How does a binder grip a surface made largely of β-strands and rich in threonine and serine? Small polar side chains offer little to bury, and their hydroxyls already have good partners in water. This is the problem posed by a site on the carboxypeptidase regulatory-like domain-containing protein from Archangiaceae. Nothing here is measured: all structures and effects on binding are computed predictions.

Target sequence: MHRARAMWMVLGLAHLAACDGGLRVPNPERDPCTEELVTLRVEVVDAQGGLVSGAIVTATNTDTGHSVTSTTSERGVTTAVNEDIGPGRVRLTALGGTRPSDSAEVVWTCDECHCTPEPSSVQLHLRP

Starting minibinder, 93 residues: QIPKIDGKPVYVVVAKITNDDGESALVDGFFVEEDGRFKLIHKFVLSDDIDPDVDLADFDIEFLESTGLYQDERFEVDEATREKYEAALAAQQ

At the start, binder Phe30, His42 and Phe44 cover a patch formed by target Thr93, Leu95 and Pro100. Binder Asp28 hydrogen-bonds to target Thr60, and binder Asp48 forms a salt bridge with target Arg91. Each candidate is made from, and compared with, the best design so far, called the working design.

Q: Are F63I and D72N, made together, good or bad news for binding?

A: Good news: predicted binding rises, and this becomes the working design. Neither binder position, 63 on strand 4 or 72 in a loop, keeps steady contact with the target before or after. Binder Glu65, however, gains a hydrogen bond to the backbone of target Ser67. The benefit may be indirect, and it cannot be assigned to either replacement alone.

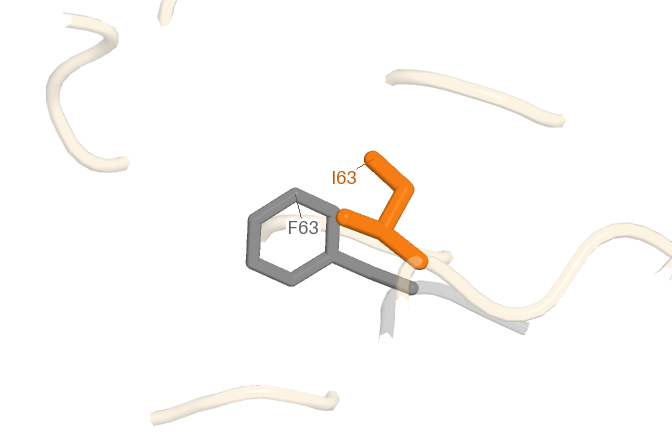
The F63I site, with the old side chain gray and the new one orange; target residues, blue in close-ups, are too distant to appear here. Each close-up shows one of several predicted models, with close polar atoms joined by dashes; the description keeps to bonds found in a majority of the models.

Q: What does H42Y do to complex formation?

A: Complex formation is predicted to be disfavored, so His42 stays. On binder strand 3, histidine and tyrosine both rest against target Leu95 and Pro100. The larger ring may fit less comfortably, but the contacts do not explain the loss.

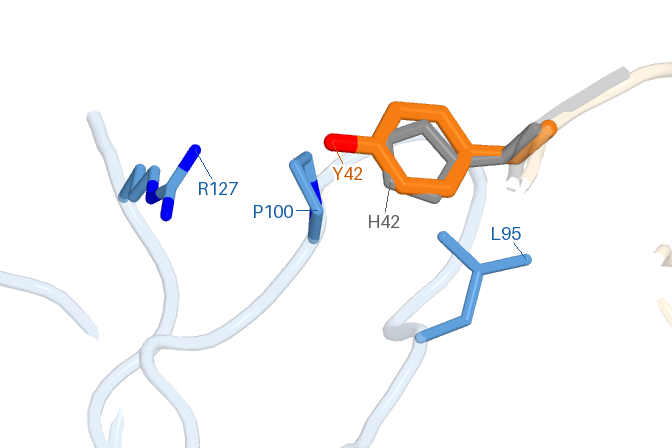
H42Y beside target Leu95, Pro100 and Arg127.

Q: Does K4E tend to improve or spoil binding?

A: It is expected to spoil it, and the candidate is dropped. Either side chain at this binder loop position only grazes target Gly54 and Ile56. Reversing the charge could matter over a longer range, though no change in contact accounts for the result.

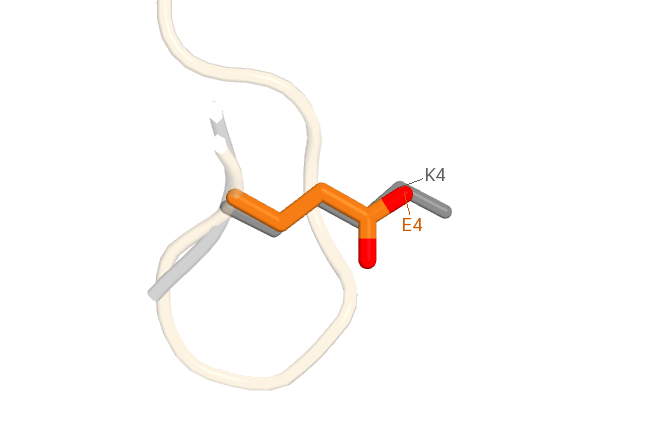
K4E, with no target residue near enough to be drawn.

Q: Will V12A with F44A let the binder engage the target more strongly?

A: No, far less strongly in the prediction, and neither is kept. On binder strand 1, Val12 only brushes target Thr58 and Thr69, while alanine settles against Thr69. On strand 3, Phe44 lies against target Thr93 and Pro100, while alanine scarcely reaches Thr93. Binder Phe30 gains contact with target Thr58. Removing the large nonpolar ring is the likelier cause, but this candidate does not separate the two replacements.

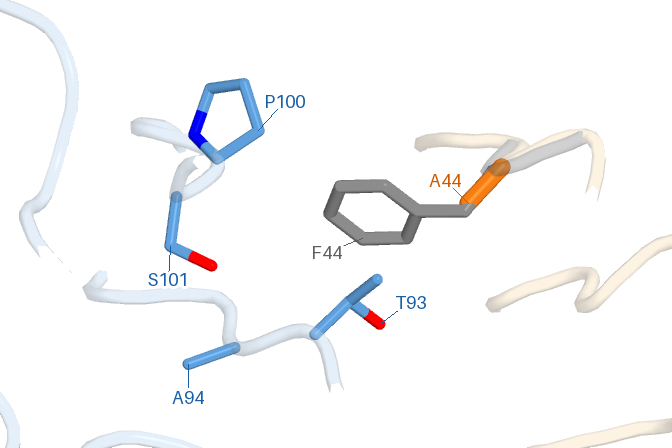
F44A beside target Thr93, Ala94, Pro100 and Ser101.

Q: Is binding better after T67Y, or not?

A: Better, as modelled, and the replacement is carried forward. Thr67 on binder strand 4 has no lasting target contact, whereas tyrosine hydrogen-bonds to target Ser67 and leans on target Thr69. Its length probably spans a gap, bringing both a ring and a hydroxyl to these small side chains.

Elsewhere, binder Phe30, Ile41 and Phe44 gain packing with target Thr58, Thr98 and Leu95, respectively. Binder Pro3 and Ile5 let go of target Ile56, and Pro3 also leaves target Thr69.

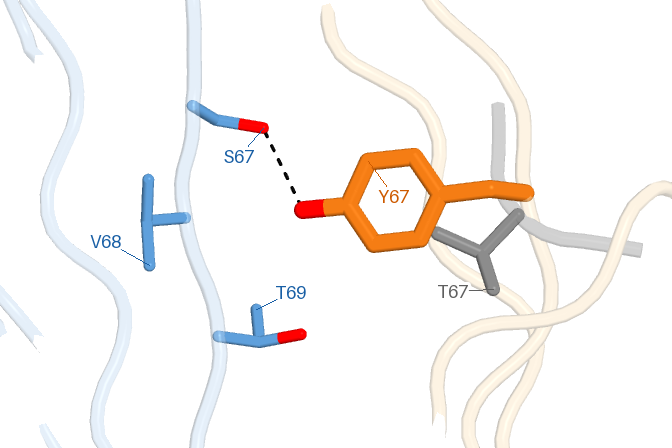
T67Y beside target Ser67, Val68 and Thr69.

Q: Is D28Q good or bad news for binding?

A: Bad news: predicted binding suffers, so Asp28 remains on binder strand 2. Glutamine keeps the hydrogen bond to target Thr60, adds another to target Thr93 and touches target Thr58. However, binder His42 and Phe44 lose target Leu95, binder Phe30 loses target Thr58, and binder Asp48 comes near the like-charged target Glu105. The longer side chain seems to gain its contacts at the expense of the surrounding packing.

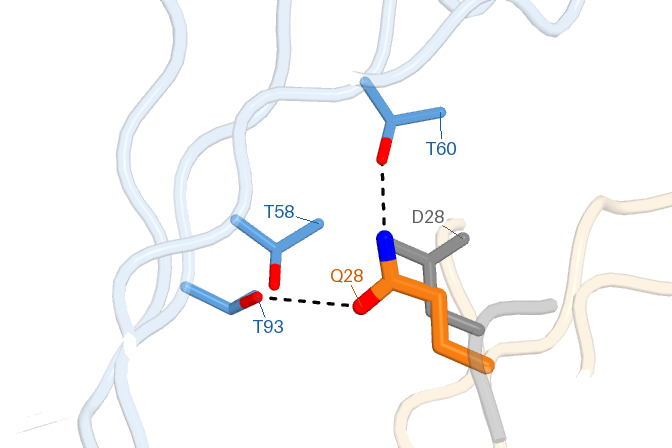
D28Q beside target Thr58, Thr60 and Thr93.

Q: How does L69M affect complex formation?

A: Complex formation is predicted to be favored, and Met69 joins the working design. At this position on binder strand 4, leucine contacts target Ile56, while methionine lies against target Thr69. A flexible, unbranched chain may settle more easily beside the threonine, although the change of partner does not by itself explain the gain.

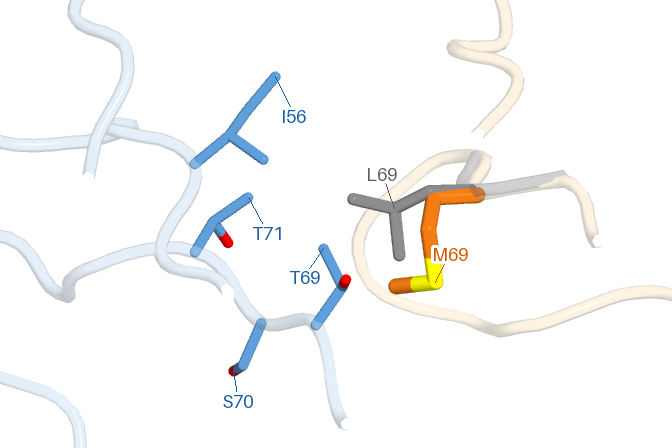
L69M beside target Ile56, Thr69, Ser70 and Thr71.

Q: Could you tell me whether F44L improves or spoils binding?

A: It is predicted to spoil it badly, and Phe44 is retained. The phenyl ring on binder strand 3 now spans target Thr93, Leu95 and Pro100, but leucine reaches only Thr93. Binder Phe30 also picks up that threonine, without rescuing the candidate. Hydrophobicity alone appears insufficient here: the ring's reach and flat shape probably matter.

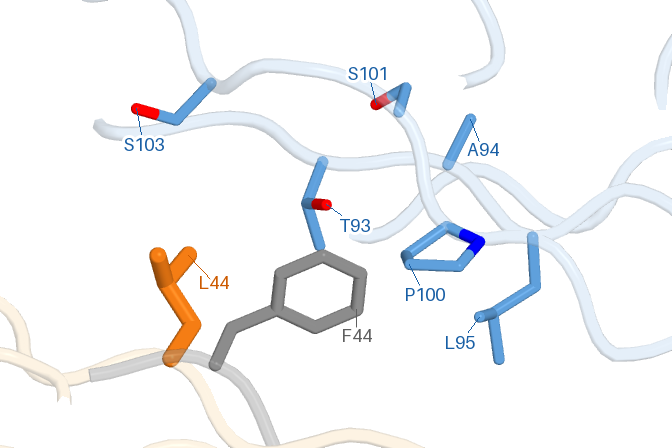
F44L with nearby target residues, including Thr93, Leu95 and Pro100.

Q: Will H42M let the binder engage the target more strongly?

A: No, it is expected to engage far less strongly, so the working design stands. Binder His42 sits against target Leu95 and Pro100. With methionine, the binder cannot be placed reliably, leaving no new contacts to interpret. Taken with H42Y, this suggests that the strand 3 position prefers a compact, polar ring.

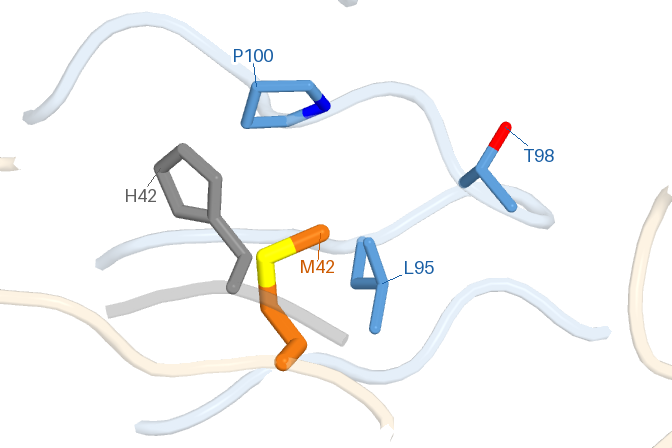
H42M beside target Leu95, Thr98 and Pro100.

Q: Is binding better after Y67H, or not?

A: It is predicted to be much worse, and tyrosine stays. Binder Tyr67 now hydrogen-bonds to target Ser67 and Thr69. Histidine preserves the packing on that threonine but makes neither bond. The binder shifts, its Ile2 and Ile41 leaving target Thr98 and its Phe30 leaving target Thr58. Like the original threonine, histidine is probably too short to put a polar group where tyrosine does.

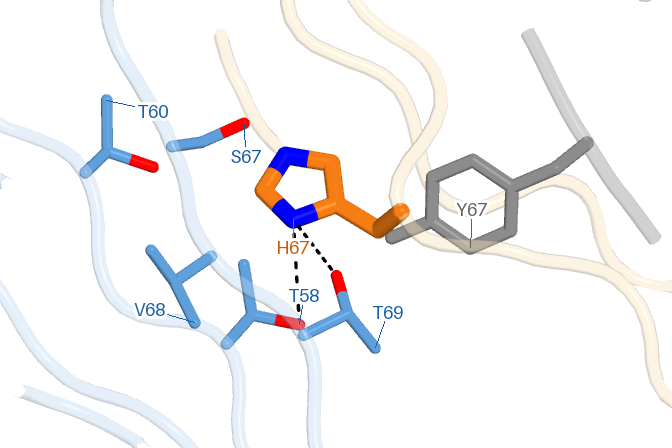
Y67H, with the old binder overlaid on the new pose, near target Thr58, Thr60, Ser67, Val68 and Thr69.

Q: Plainly put, is E65W good or bad news for binding?

A: Bad news: computed binding falls steeply, and Glu65 is kept. From binder strand 4, glutamate nestles against target His66 and hydrogen-bonds to it and to target Ser67, including the serine's backbone. Tryptophan merely skims target Gly65, His66 and Ser67. Binder Tyr67 loses its bond to target Ser67, while binder Phe30 and Phe44 lose target Thr58 and Leu95, respectively. A bulky indole apparently cannot stand in for a carboxylate's hydrogen-bond acceptors.

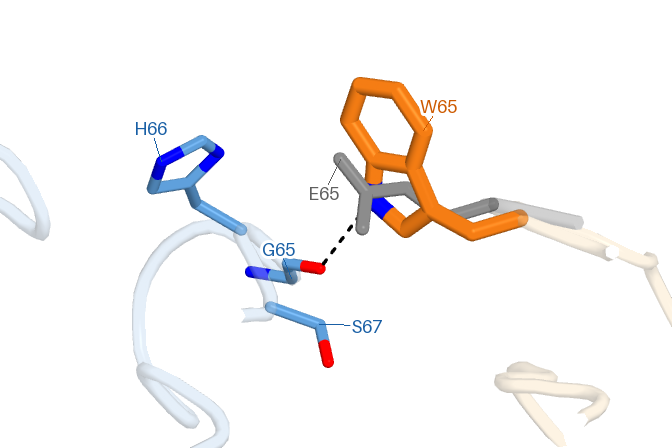
E65W beside target Gly65, His66 and Ser67.

Q: What is the predicted effect of F44V on complex formation?

A: Complex formation is predicted to be strongly disfavored, and the candidate is set aside. Like leucine, valine holds on to target Thr93 but misses Leu95 and Pro100. Binder Ile2 and Ile41 also lose target Thr98, and Ile41 loses target Leu95, although binder Tyr67 gains packing on target Ser67. Again, a smaller aliphatic group seems unable to cover the patch.

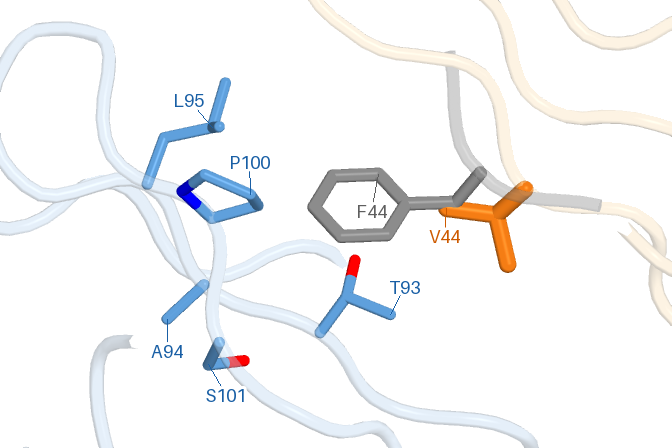
F44V with nearby target residues, including Thr93, Leu95 and Pro100.

Q: Does N72V tend to improve or spoil binding?

A: It is expected to spoil it severely, so Asn72 remains. This binder loop residue had no steady contact when introduced, but in the working design it hydrogen-bonds to target Ser70 and the backbone of target Thr71. Valine's side chain cannot make such bonds and finds no lasting partner. The binder moves, and its Ile2, Phe30 and Ile41 lose target Thr98, Thr58 and Leu95, respectively. The amide may therefore help hold the binder in position.

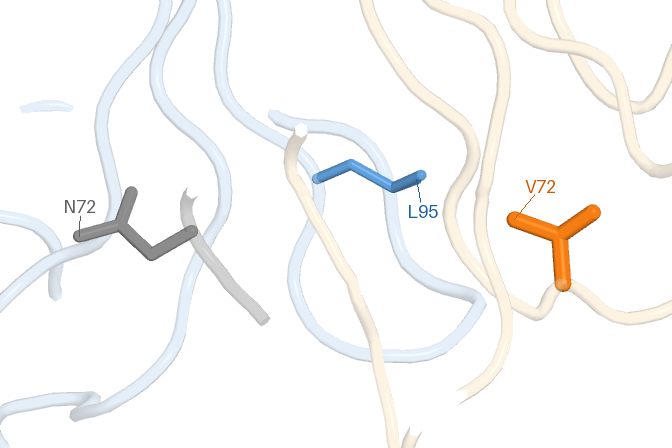
N72V, with the old binder overlaid on the new pose and target Leu95 drawn.

Q: Will F44H with L46F let the binder engage the target more strongly?

A: No, modelled engagement is far weaker, and both are discarded. Binder Phe44 covers target Thr93, Leu95 and Pro100, while binder Leu46, in the following loop, fits against target Thr60, Thr62 and Arg91. The candidate has no dependable bound arrangement. A more polar ring at 44 or crowding at 46 could be responsible, but their effects cannot be separated.

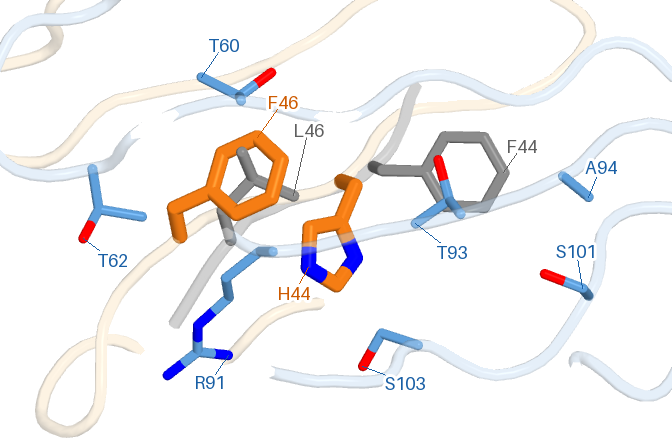
F44H and L46F with nearby target residues, including Thr60, Thr62, Arg91 and Thr93.

Q: Is binding better after F44W, or not?

A: It is much worse in the prediction, and Phe44 stays. Tryptophan keeps target Thr93 but exchanges target Leu95 and Pro100 for Arg91, Leu92 and Ser103. Binder Glu65 loses a hydrogen bond to target Ser67, while binder Tyr67 gains packing there. The larger ring misses the same nonpolar partners as leucine and valine, suggesting that where the side chain lies matters more than its bulk.

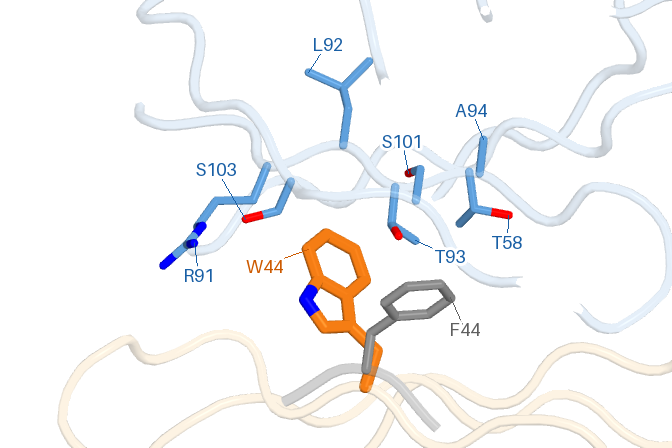
F44W with nearby target residues, including Arg91, Leu92, Thr93 and Ser103.

Q: Is M69S good or bad news for binding?

A: Bad news: predicted binding drops sharply, and methionine is retained. Binder Met69 rests on target Thr69, whereas serine makes no sustained contact. The binder changes position, with its Ile2, Phe30 and Ile41 coming away from target Thr98, Thr58 and Leu95, respectively. Since leucine and methionine both reach the target, this strand 4 position probably needs nonpolar length.

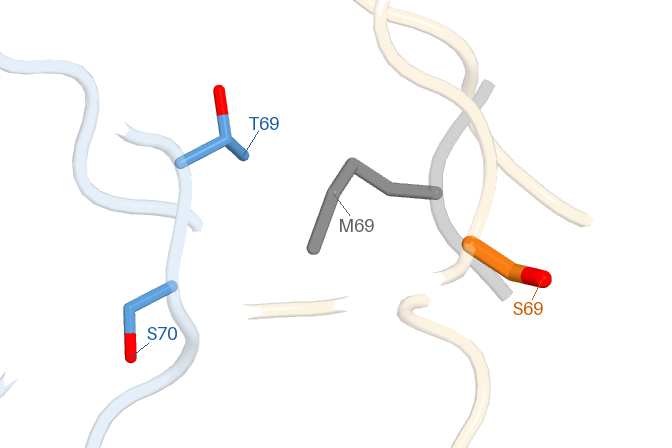
M69S beside target Thr69 and Ser70.

Q: Which design comes out best overall?

A: The one carrying F63I, T67Y, L69M and D72N. It is predicted to bind far better than the starting design, and its interface is modelled with confidence.

Final sequence: QIPKIDGKPVYVVVAKITNDDGESALVDGFFVEEDGRFKLIHKFVLSDDIDPDVDLADFDIEILESYGMYQNERFEVDEATREKYEAALAAQQ

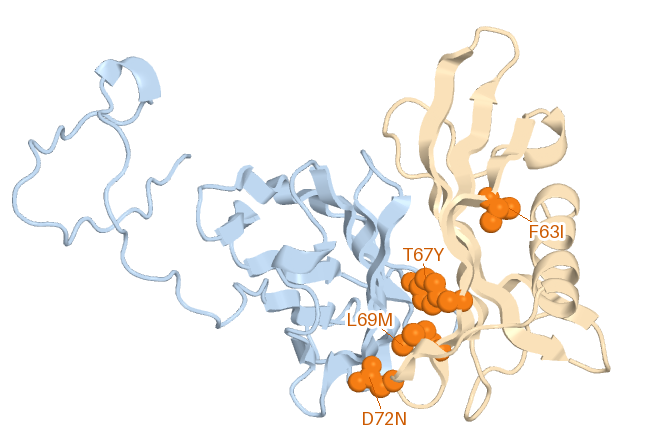
The whole final complex, with the target pale blue, the binder pale orange and the side chains that differ from the start as orange spheres.

Q: What does this target want from a binder?

A: The predictions favor closely fitted packing alongside well-placed hydrogen bonds. On binder strand 3, they prefer phenylalanine at 44 and compact histidine at 42, both over target Leu95 and Pro100. Along target His66 to Thr71, they favor a binder carboxylate at 65, a long hydroxyl-bearing ring at 67, a flexible nonpolar chain at 69 and an amide at 72. The short binder Asp28 is preferred to glutamine opposite target Thr60. Binder Leu46 and Asp48 keep their contacts with target Arg91, though neither is tested alone.

The predictions argue against shrinking or enlarging binder Phe44, exchanging His42 for tyrosine or methionine, shortening Tyr67 or Met69, making Glu65 or Asn72 hydrophobic, and reversing the charge of Lys4. They also caution against new contacts that displace the packing on target Leu95 and Pro100.